# Shaping a minibinder against a DUF1018 domain-containing protein

The surface this binder covers is a helix and short tail at the C-terminal end of the target sequence, which comes from a DUF1018 domain-containing protein of Bacteroidales. It begins with asparagines and basic residues and becomes rich in leucine toward the tail. The binder has 69 residues and meets it with two helices.

Target sequence: MTTQTSNPHKWLFAHLQTAHGYDDINEARAALVFEYSDGKTSSLSELYNKYPKLYQRMRRDLSAQQKKDTDQLDPARKRLIAAIFGNLEHRRITADMAYVKGIACRAAKEERFNDIPLNVLKNLYNRFKNKNLQNELDELLTSLSL

Starting binder: SKYLRRKAERIKQQIQDKKNQKDELIDLLATGKLSGKEQNATMEEINKLTEQLKADAKEYRDVQEEIAQ

Computed backbone of the complex, before any changes:
Amino acid sequence: MTTQTSNPHKWLFAHLQTAHGYDDINEARAALVFEYSDGKTSSLSELYNKYPKLYQRMRRDLSAQQKKDTDQLDPARKRLIAAIFGNLEHRRITADMAYVKGIACRAAKEERFNDIPLNVLKNLYNRFKNKNLQNELDELLTSLSL
Amino acid sequence: SKYLRRKAERIKQQIQDKKNQKDELIDLLATGKLSGKEQNATMEEINKLTEQLKADAKEYRDVQEEIAQ
């Protein structure tokens, strides 16, 4: 019996732990395996050994989804930063990057800017974009005595 | 001209109507009762109304400039 010093499925358990925590990992794993095997098995070992092409498809798909989510973070961070700088510029406040990131962290209730989740980055962007659009509108309406 | 002044008044009413619609959505957000998905959709509608208000205000300005000529 060959004993491996590393678990070939470690990547999957890390993915599931991030998505589901510890309490339902076994059920989530079985559901994924059943889905990717086209209903042939719920056994991760069986998928790996008997259906290696389907196992590799599962690995590719989950890795691509993680990469897609990660690839969206940097643009979302940049948009949010720009929207906060725009808000401060409208208010004639000069600020550095640390100040802007501090605003975002307080609004997100996160200690570190890079820990702000993608959905929160998008929500905050909409809030600052709203503020910026309202400021522009108010200035225009005031200039027209409206 | 009479036509231009009536047009300006129509645009002014449209602005007031859209301001009222926007205020209702802002009040809805302030209730704290919306889910995250509903909040995002409501904020997007507020953004749409704000862009429309900016376009209406620019049209009002153009009409007033034409009246002044």

All structures and effects here come from computation, with none measured by experiment. Mutations always belong to the binder, and target residues are marked as such. Each design is built on and compared with the reference, which is the starting binder until a better design replaces it.

## Helix 1 and the polar patch

K19 in helix 1 rests against target L141, and N40 in helix 2 hydrogen-bonds to target N123. How is predicted binding affected by K19Y/N40H?

Result: Negatively, by a wide margin, and the binder can no longer be placed reliably. Losing the lysine's charge or the asparagine's hydrogen bond could be responsible.

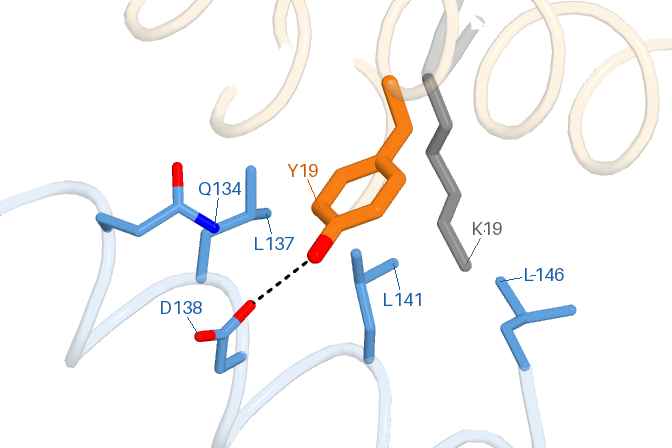
K19Y near target L137, D138 and L141, with the old side chain gray, the new one orange and target residues blue. These views use one predicted model apiece and draw its polar contacts as dashes; a bond that most other predictions lack is treated as absent in the text.

M43 lies against target N126 and R127, while E44 grazes N126. Is M43L/E44H predicted to be a stronger or weaker binder than the reference?

Result: Stronger, and it becomes the reference. L43 meets target N130, while H44 has no lasting partner. Elsewhere, K22 gains contact with target L137, and K54 with target L140. The shorter, branched leucine may let the helices settle differently, though either mutation could contribute.

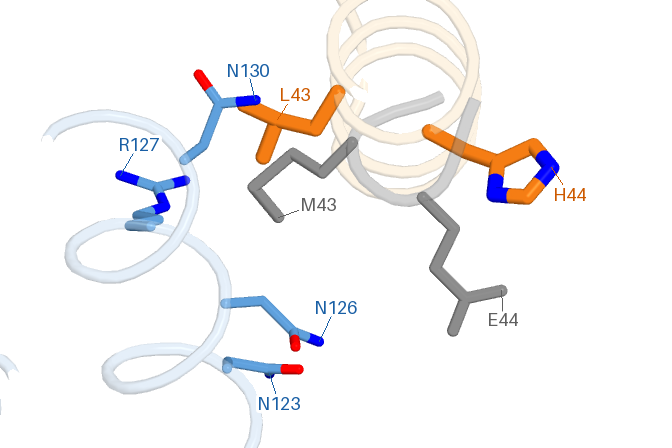
M43L/E44H beside target N123, N126, R127 and N130.

I46 brushes target N130 and Q134, and E51 just reaches target L133. Does I46F/E51R compromise predicted binding relative to the reference?

Result: No, it roughly matches it, and the reference stays. F46 skims target Q134, and R51 makes no consistent contact. N47 gains packing against target N130 as L43 loses it, and K22 loses packing against target Q134 and L137. Both new side chains may be tolerated because they engage so little.

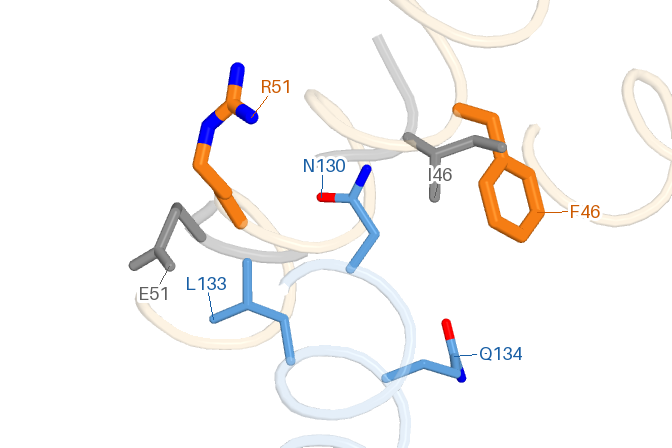
I46F/E51R beside target N130, L133 and Q134.

## The leucine-rich end and the interface edges

K19 contacts target L141, and A57 sits against target L140. How is modelled binding affected by K19F/A57M?

Result: Very negatively, with no dependable bound arrangement. Hydrophobic side chains seem natural partners for leucines, but these may be too bulky, or the lysine's charge may matter.

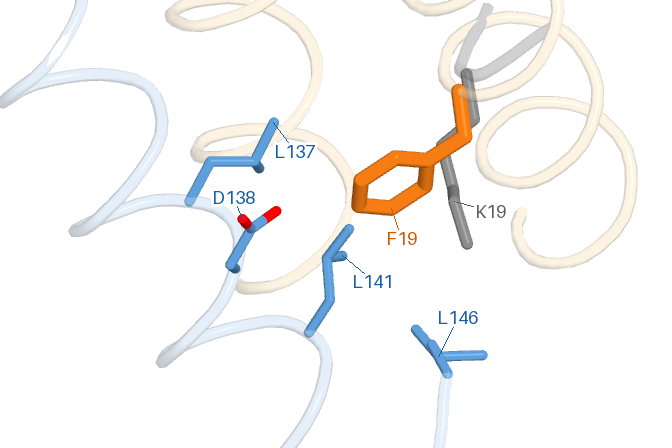
K19F overlaid on the earlier pose, near target L137, D138 and L141.

K12 leans on target L146, as K19 does on target L141. Is K12M/K19F expected to bind more strongly or more weakly than the reference?

Result: Far more weakly, and its placement is uncertain. A57 is intact here, so suspicion falls on the lysines. Their carbon chains can touch leucine while their charged tips stay in water, a combination neither replacement offers.

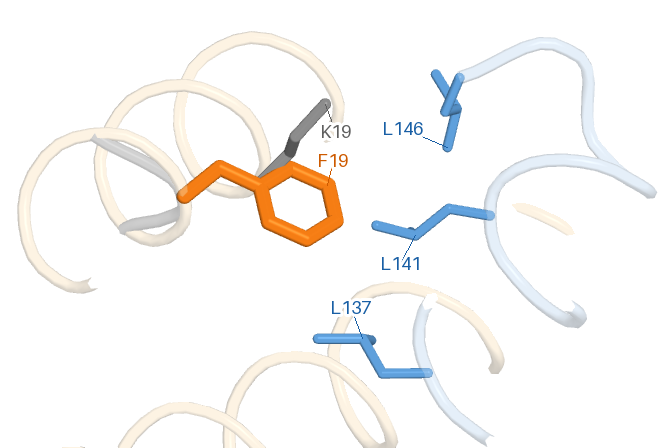
K19F superimposed on the earlier pose, with target L137, L141 and L146.

I15 lightly touches target L141 and L146, and I46 does the same with target N130 and Q134. Does I15S/I46Q compromise predicted binding?

Result: Yes, severely, and no convincing complex emerges. Such faint contacts do not explain the loss. Making both isoleucines polar might loosen the binder's own helix packing.

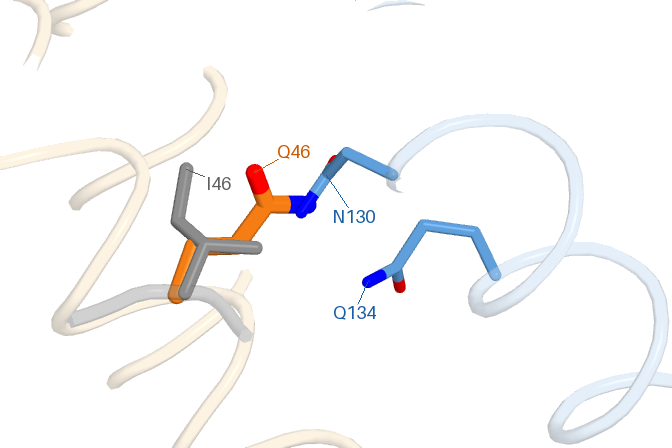
I46Q placed on the earlier pose, near target N130 and Q134.

K12 meets target L146, and L43 meets target N130. How is computed binding affected by K12L/L43S?

Result: Negatively, and heavily so, leaving the binder's position unresolved. Serine removes most of the nonpolar surface at 43 and leucine removes the charge at 12, so both ends of the interface may suffer.

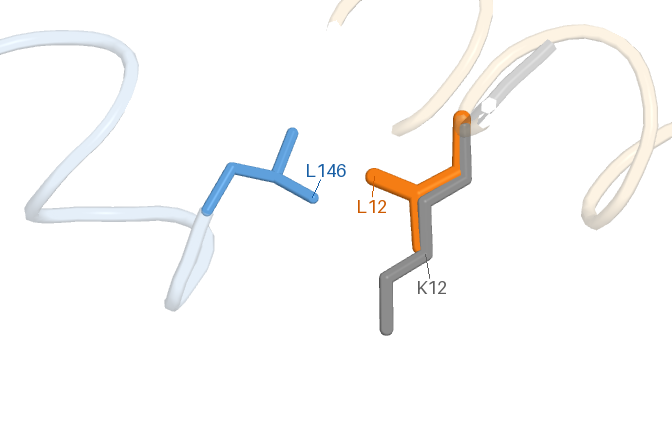
K12L overlaid on the earlier pose, beside target L146.

Neither Q39 nor T42, early in helix 2, keeps a regular contact with the target. Is Q39R/T42I a stronger or weaker predicted binder than the reference?

Result: Neither, it is about on par and is not kept. R39 and I42 also stay clear of the target, which probably explains the tolerance. E51 gains packing against target L133, while K22 loses it against target Q134 and L137, and L43 against target N130.

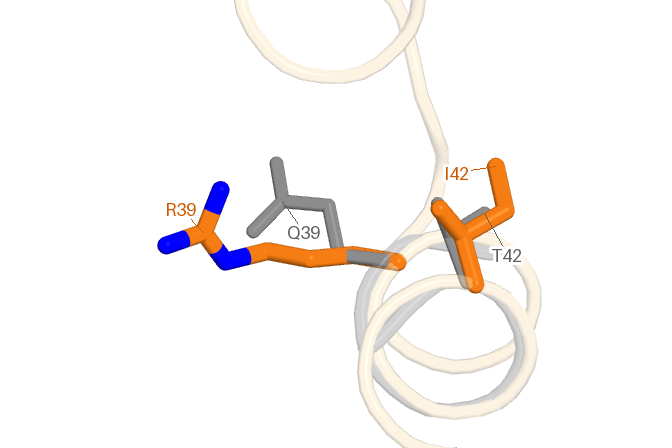
Q39R/T42I with the old binder laid onto the new pose and no target residue near enough to draw.

Q39 has no settled partner, whereas R61 lies against target L144. Does Q39A/R61K compromise modelled binding?

Result: Yes, greatly, and no trustworthy arrangement is found. Lysine preserves the charge at 61, so arginine's reach or flat end group may matter, although a cost from Q39A cannot be excluded.

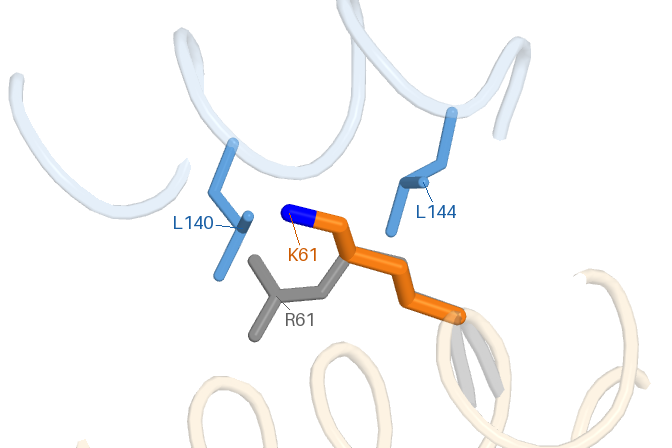
R61K set on the earlier pose, near target L140 and L144.

## The middle of helix 2 and its flanks

In the reference, I46 grazes target N130 and Q134, and N47 grazes target N130 and L133. How is predicted binding affected by I46T/N47G?

Result: Positively, making this the new reference. T46 and G47 touch the target only lightly, but N40 gains packing and a hydrogen bond with target N123, and L43 gains contact with target N126. K19 loses packing against target L141, and K22 against target Q134 and L137. Glycine usually costs helix stability, yet smaller side chains here may let helix 2 sit closer to the polar patch.

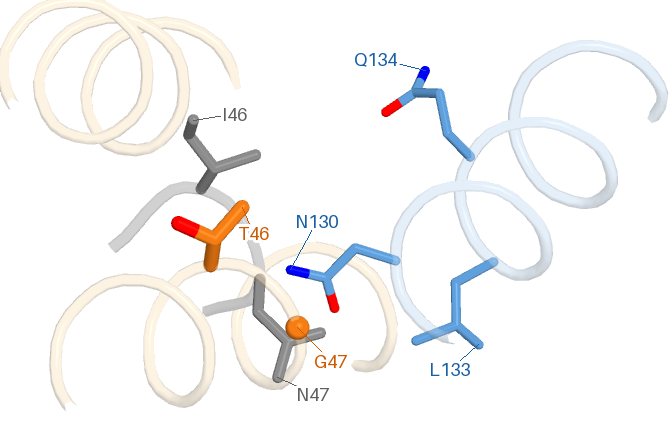
I46T/N47G beside target N130, L133 and Q134.

I15 now just reaches target L146, and R61 rests on target L144. Is I15W/R61M expected to be a stronger or weaker binder than the reference?

Result: Much weaker, with no reliable placement. Tryptophan may crowd its surroundings, and methionine, like lysine before it, lacks arginine's end group. Either could account for the drop.

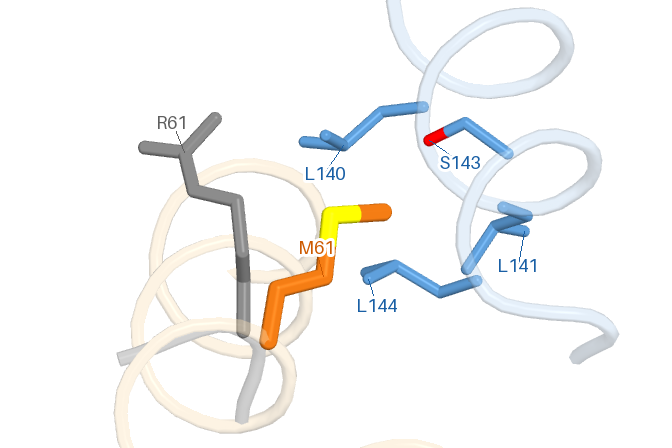
R61M overlaid on the earlier pose, with target L140, S143 and L144.

K19 now only skims target L141 and L146, while E51 forms a salt bridge with target K129 and contacts target L133. Does K19M/E51Y compromise computed binding?

Result: Yes, badly, and the bound geometry is uncertain. Tyrosine cannot keep the salt bridge, and methionine resembles lysine in shape but lacks its charge, so either lost charge is a plausible cause.

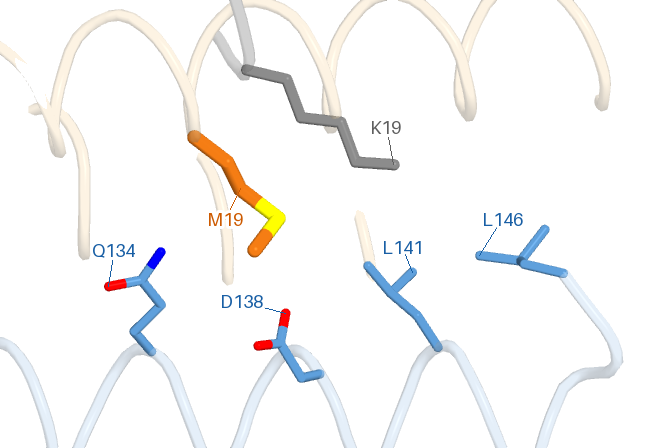
K19M near target Q134, D138, L141 and L146.

## The two ends of the site

K12 touches target L146, and Q39 now hydrogen-bonds to target R127. How is predicted binding affected by K12L/Q39N?

Result: Very negatively, without a credible complex. Asparagine is one carbon shorter than glutamine and may fall short of target R127. K12L also appears in an earlier poor design, so the blame cannot be assigned.

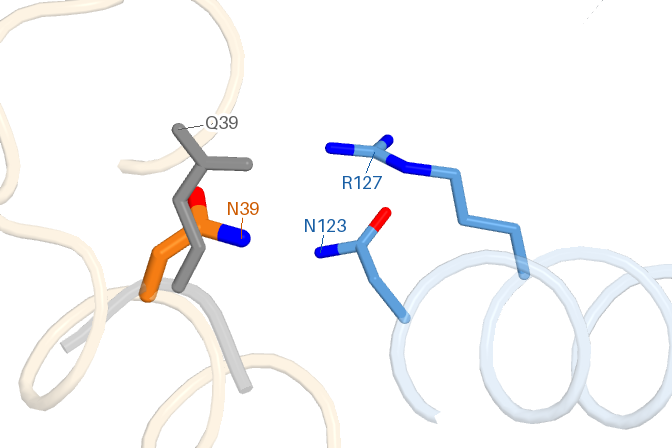
Q39N superimposed on the earlier pose, near target N123 and R127.

Starting from those same contacts, K12 with target L146 and Q39 with target R127, is K12F/Q39N a stronger or weaker modelled binder than the reference?

Result: Far weaker, again with no clear placement. Designs with methionine, leucine or phenylalanine at 12 all fare poorly, suggesting that lysine suits this edge, though the shared Q39N could explain this drop and the previous one.

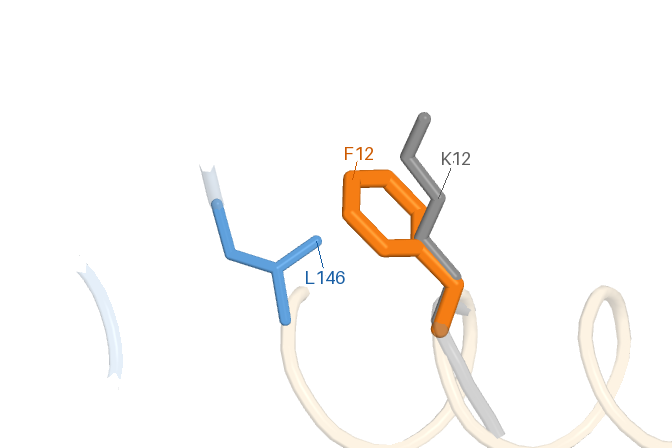
K12F placed on the earlier pose, beside target L146.

I15 brushes target L146. L43 lies against target N126 and R127 and has a backbone hydrogen bond with target N130. Does I15T/L43H compromise predicted binding?

Result: Yes, sharply, and the binder finds no definite position. Both mutations make an aliphatic side chain polar. Even polar target residues have carbon stems, which leucine probably covers better than histidine does.

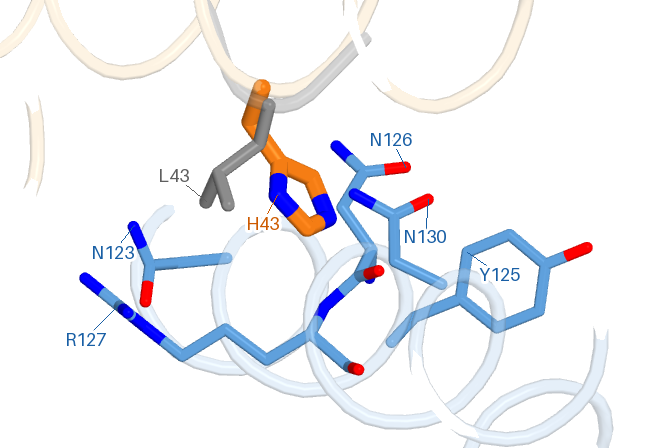
L43H overlaid on the earlier pose, among target N126, R127 and N130.

## Helix 2 along the target helix

H44 has no persistent contact, and T46 lightly touches target N130. How is computed binding affected by H44E/T46I?

Result: Positively, and this becomes the reference. E44 grazes target N126 and I46 grazes target N130, contacts too slight to explain the gain. Both residues favor a helix more than those they replace, which may help. Both also restore the starting sequence, leaving only M43L/N47G carried forward.

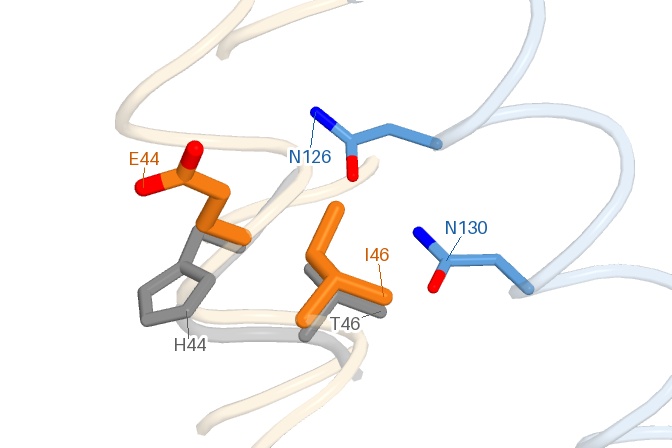
H44E/T46I beside target N126 and N130.

K19 skims target L141 and L146, while L43 covers target N126 and R127 and keeps its backbone bond with target N130. Is K19A/L43A predicted to bind more strongly or more weakly than the reference?

Result: Much more weakly, and the complex is poorly defined. Alanine suits helices and adds no bulk, so the likelier cause is lost packing at 43, lost charge at 19, or both.

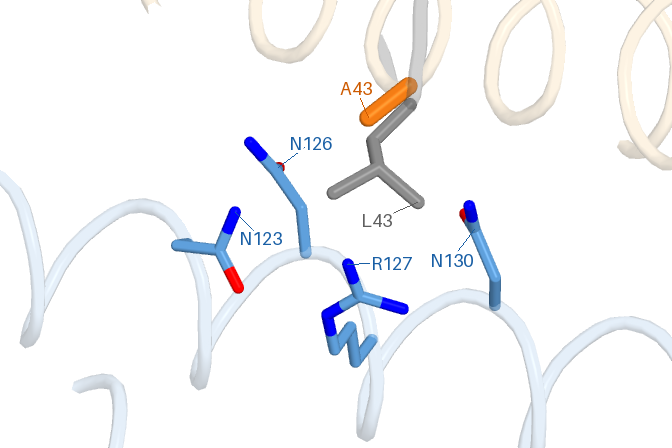
L43A set on the earlier pose, near target N126, R127 and N130.

E51 rests against target L133, and A57 against target L140. Does E51R/A57I compromise modelled binding?

Result: Yes, by a large margin, with no dependable placement. E51R is tolerated in an earlier design, albeit in another background, which points toward A57I. Like methionine, isoleucine may be too large for the space beside target L140.

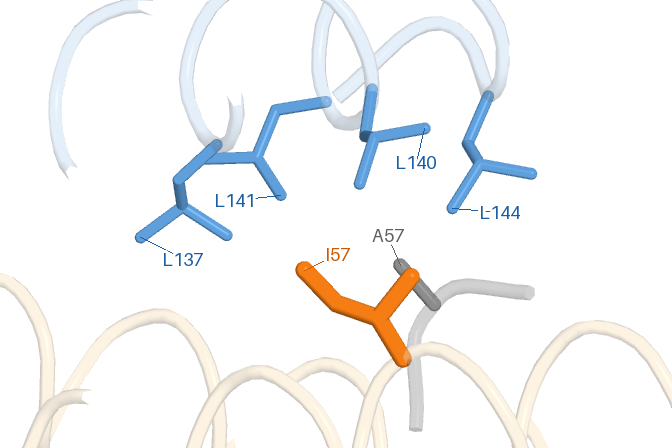
A57I among target L137, L140, L141 and L144.

L53 contacts target L137. K54 lies against target E136 and L137 and forms a salt bridge with that glutamate. How is predicted binding affected by L53Q/K54I?

Result: Positively, and the design becomes the reference. Q53 still touches target L137, while I54 nestles among target L133, E136, L137 and L140. I15 also gains packing against target L141. Broader hydrophobic contact at 54 plausibly outweighs the lost salt bridge, though neither mutation is tested alone.

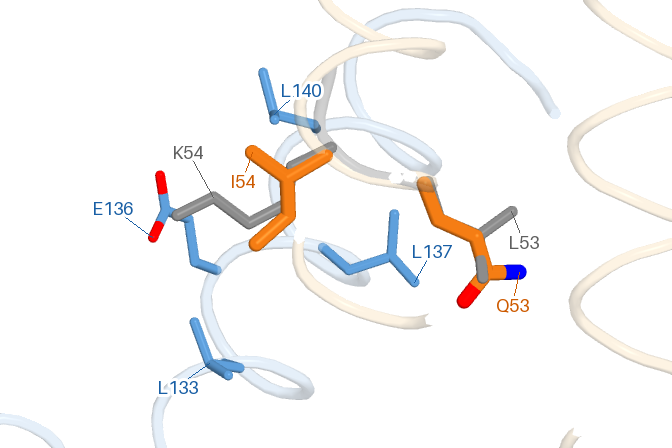
L53Q/K54I beside target L133, E136, L137 and L140.

## The whole interface

The best design overall carries M43L/N47G/L53Q/K54I and is predicted to bind far better than the starting binder, with a confidently modelled interface.

Final binder: SKYLRRKAERIKQQIQDKKNQKDELIDLLATGKLSGKEQNATLEEIGKLTEQQIADAKEYRDVQEEIAQ

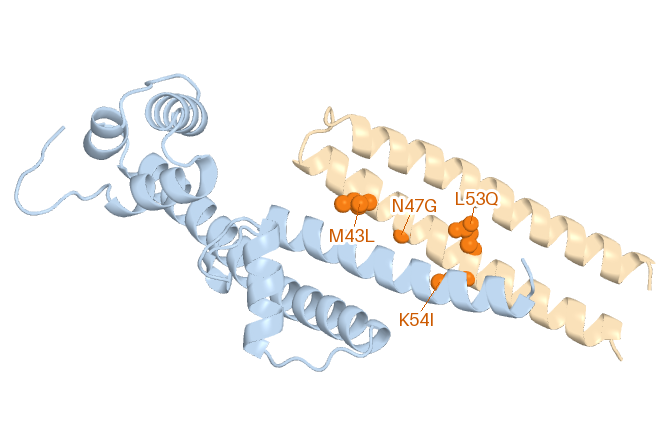
The final complex, with the target pale blue, the binder pale orange and side chains that differ from the start as orange spheres.

What does this target want from a binder? The predictions favor a helix that follows its shift from polar to hydrophobic chemistry, although paired mutations make each positional preference an inference. At the polar end, they favor amides that can hydrogen-bond: Q39 with target N123 and R127, and N40 with target N123. Nearby, nonpolar L43 covers target N126 and R127, and a very small residue suits position 47.

Along the target's leucines, they favor close packing from T50, Q53 and a branched hydrophobic residue at 54, followed by a small A57. Charged residues border this strip, with E51 pairing with target K129 and K58 with target E136. Y60 and R61 cover target L144. From helix 1, K12 and I15 reach target L146 and L141 respectively, and K22 hydrogen-bonds to target Q134.

The predictions disfavor designs that swap K12 or K19 for uncharged residues, make I15 polar or much larger, put a small or polar residue at 43, enlarge A57, shorten Q39 or replace R61. A nearby target leucine is not reason enough to add a hydrophobic side chain, which also needs room to fit.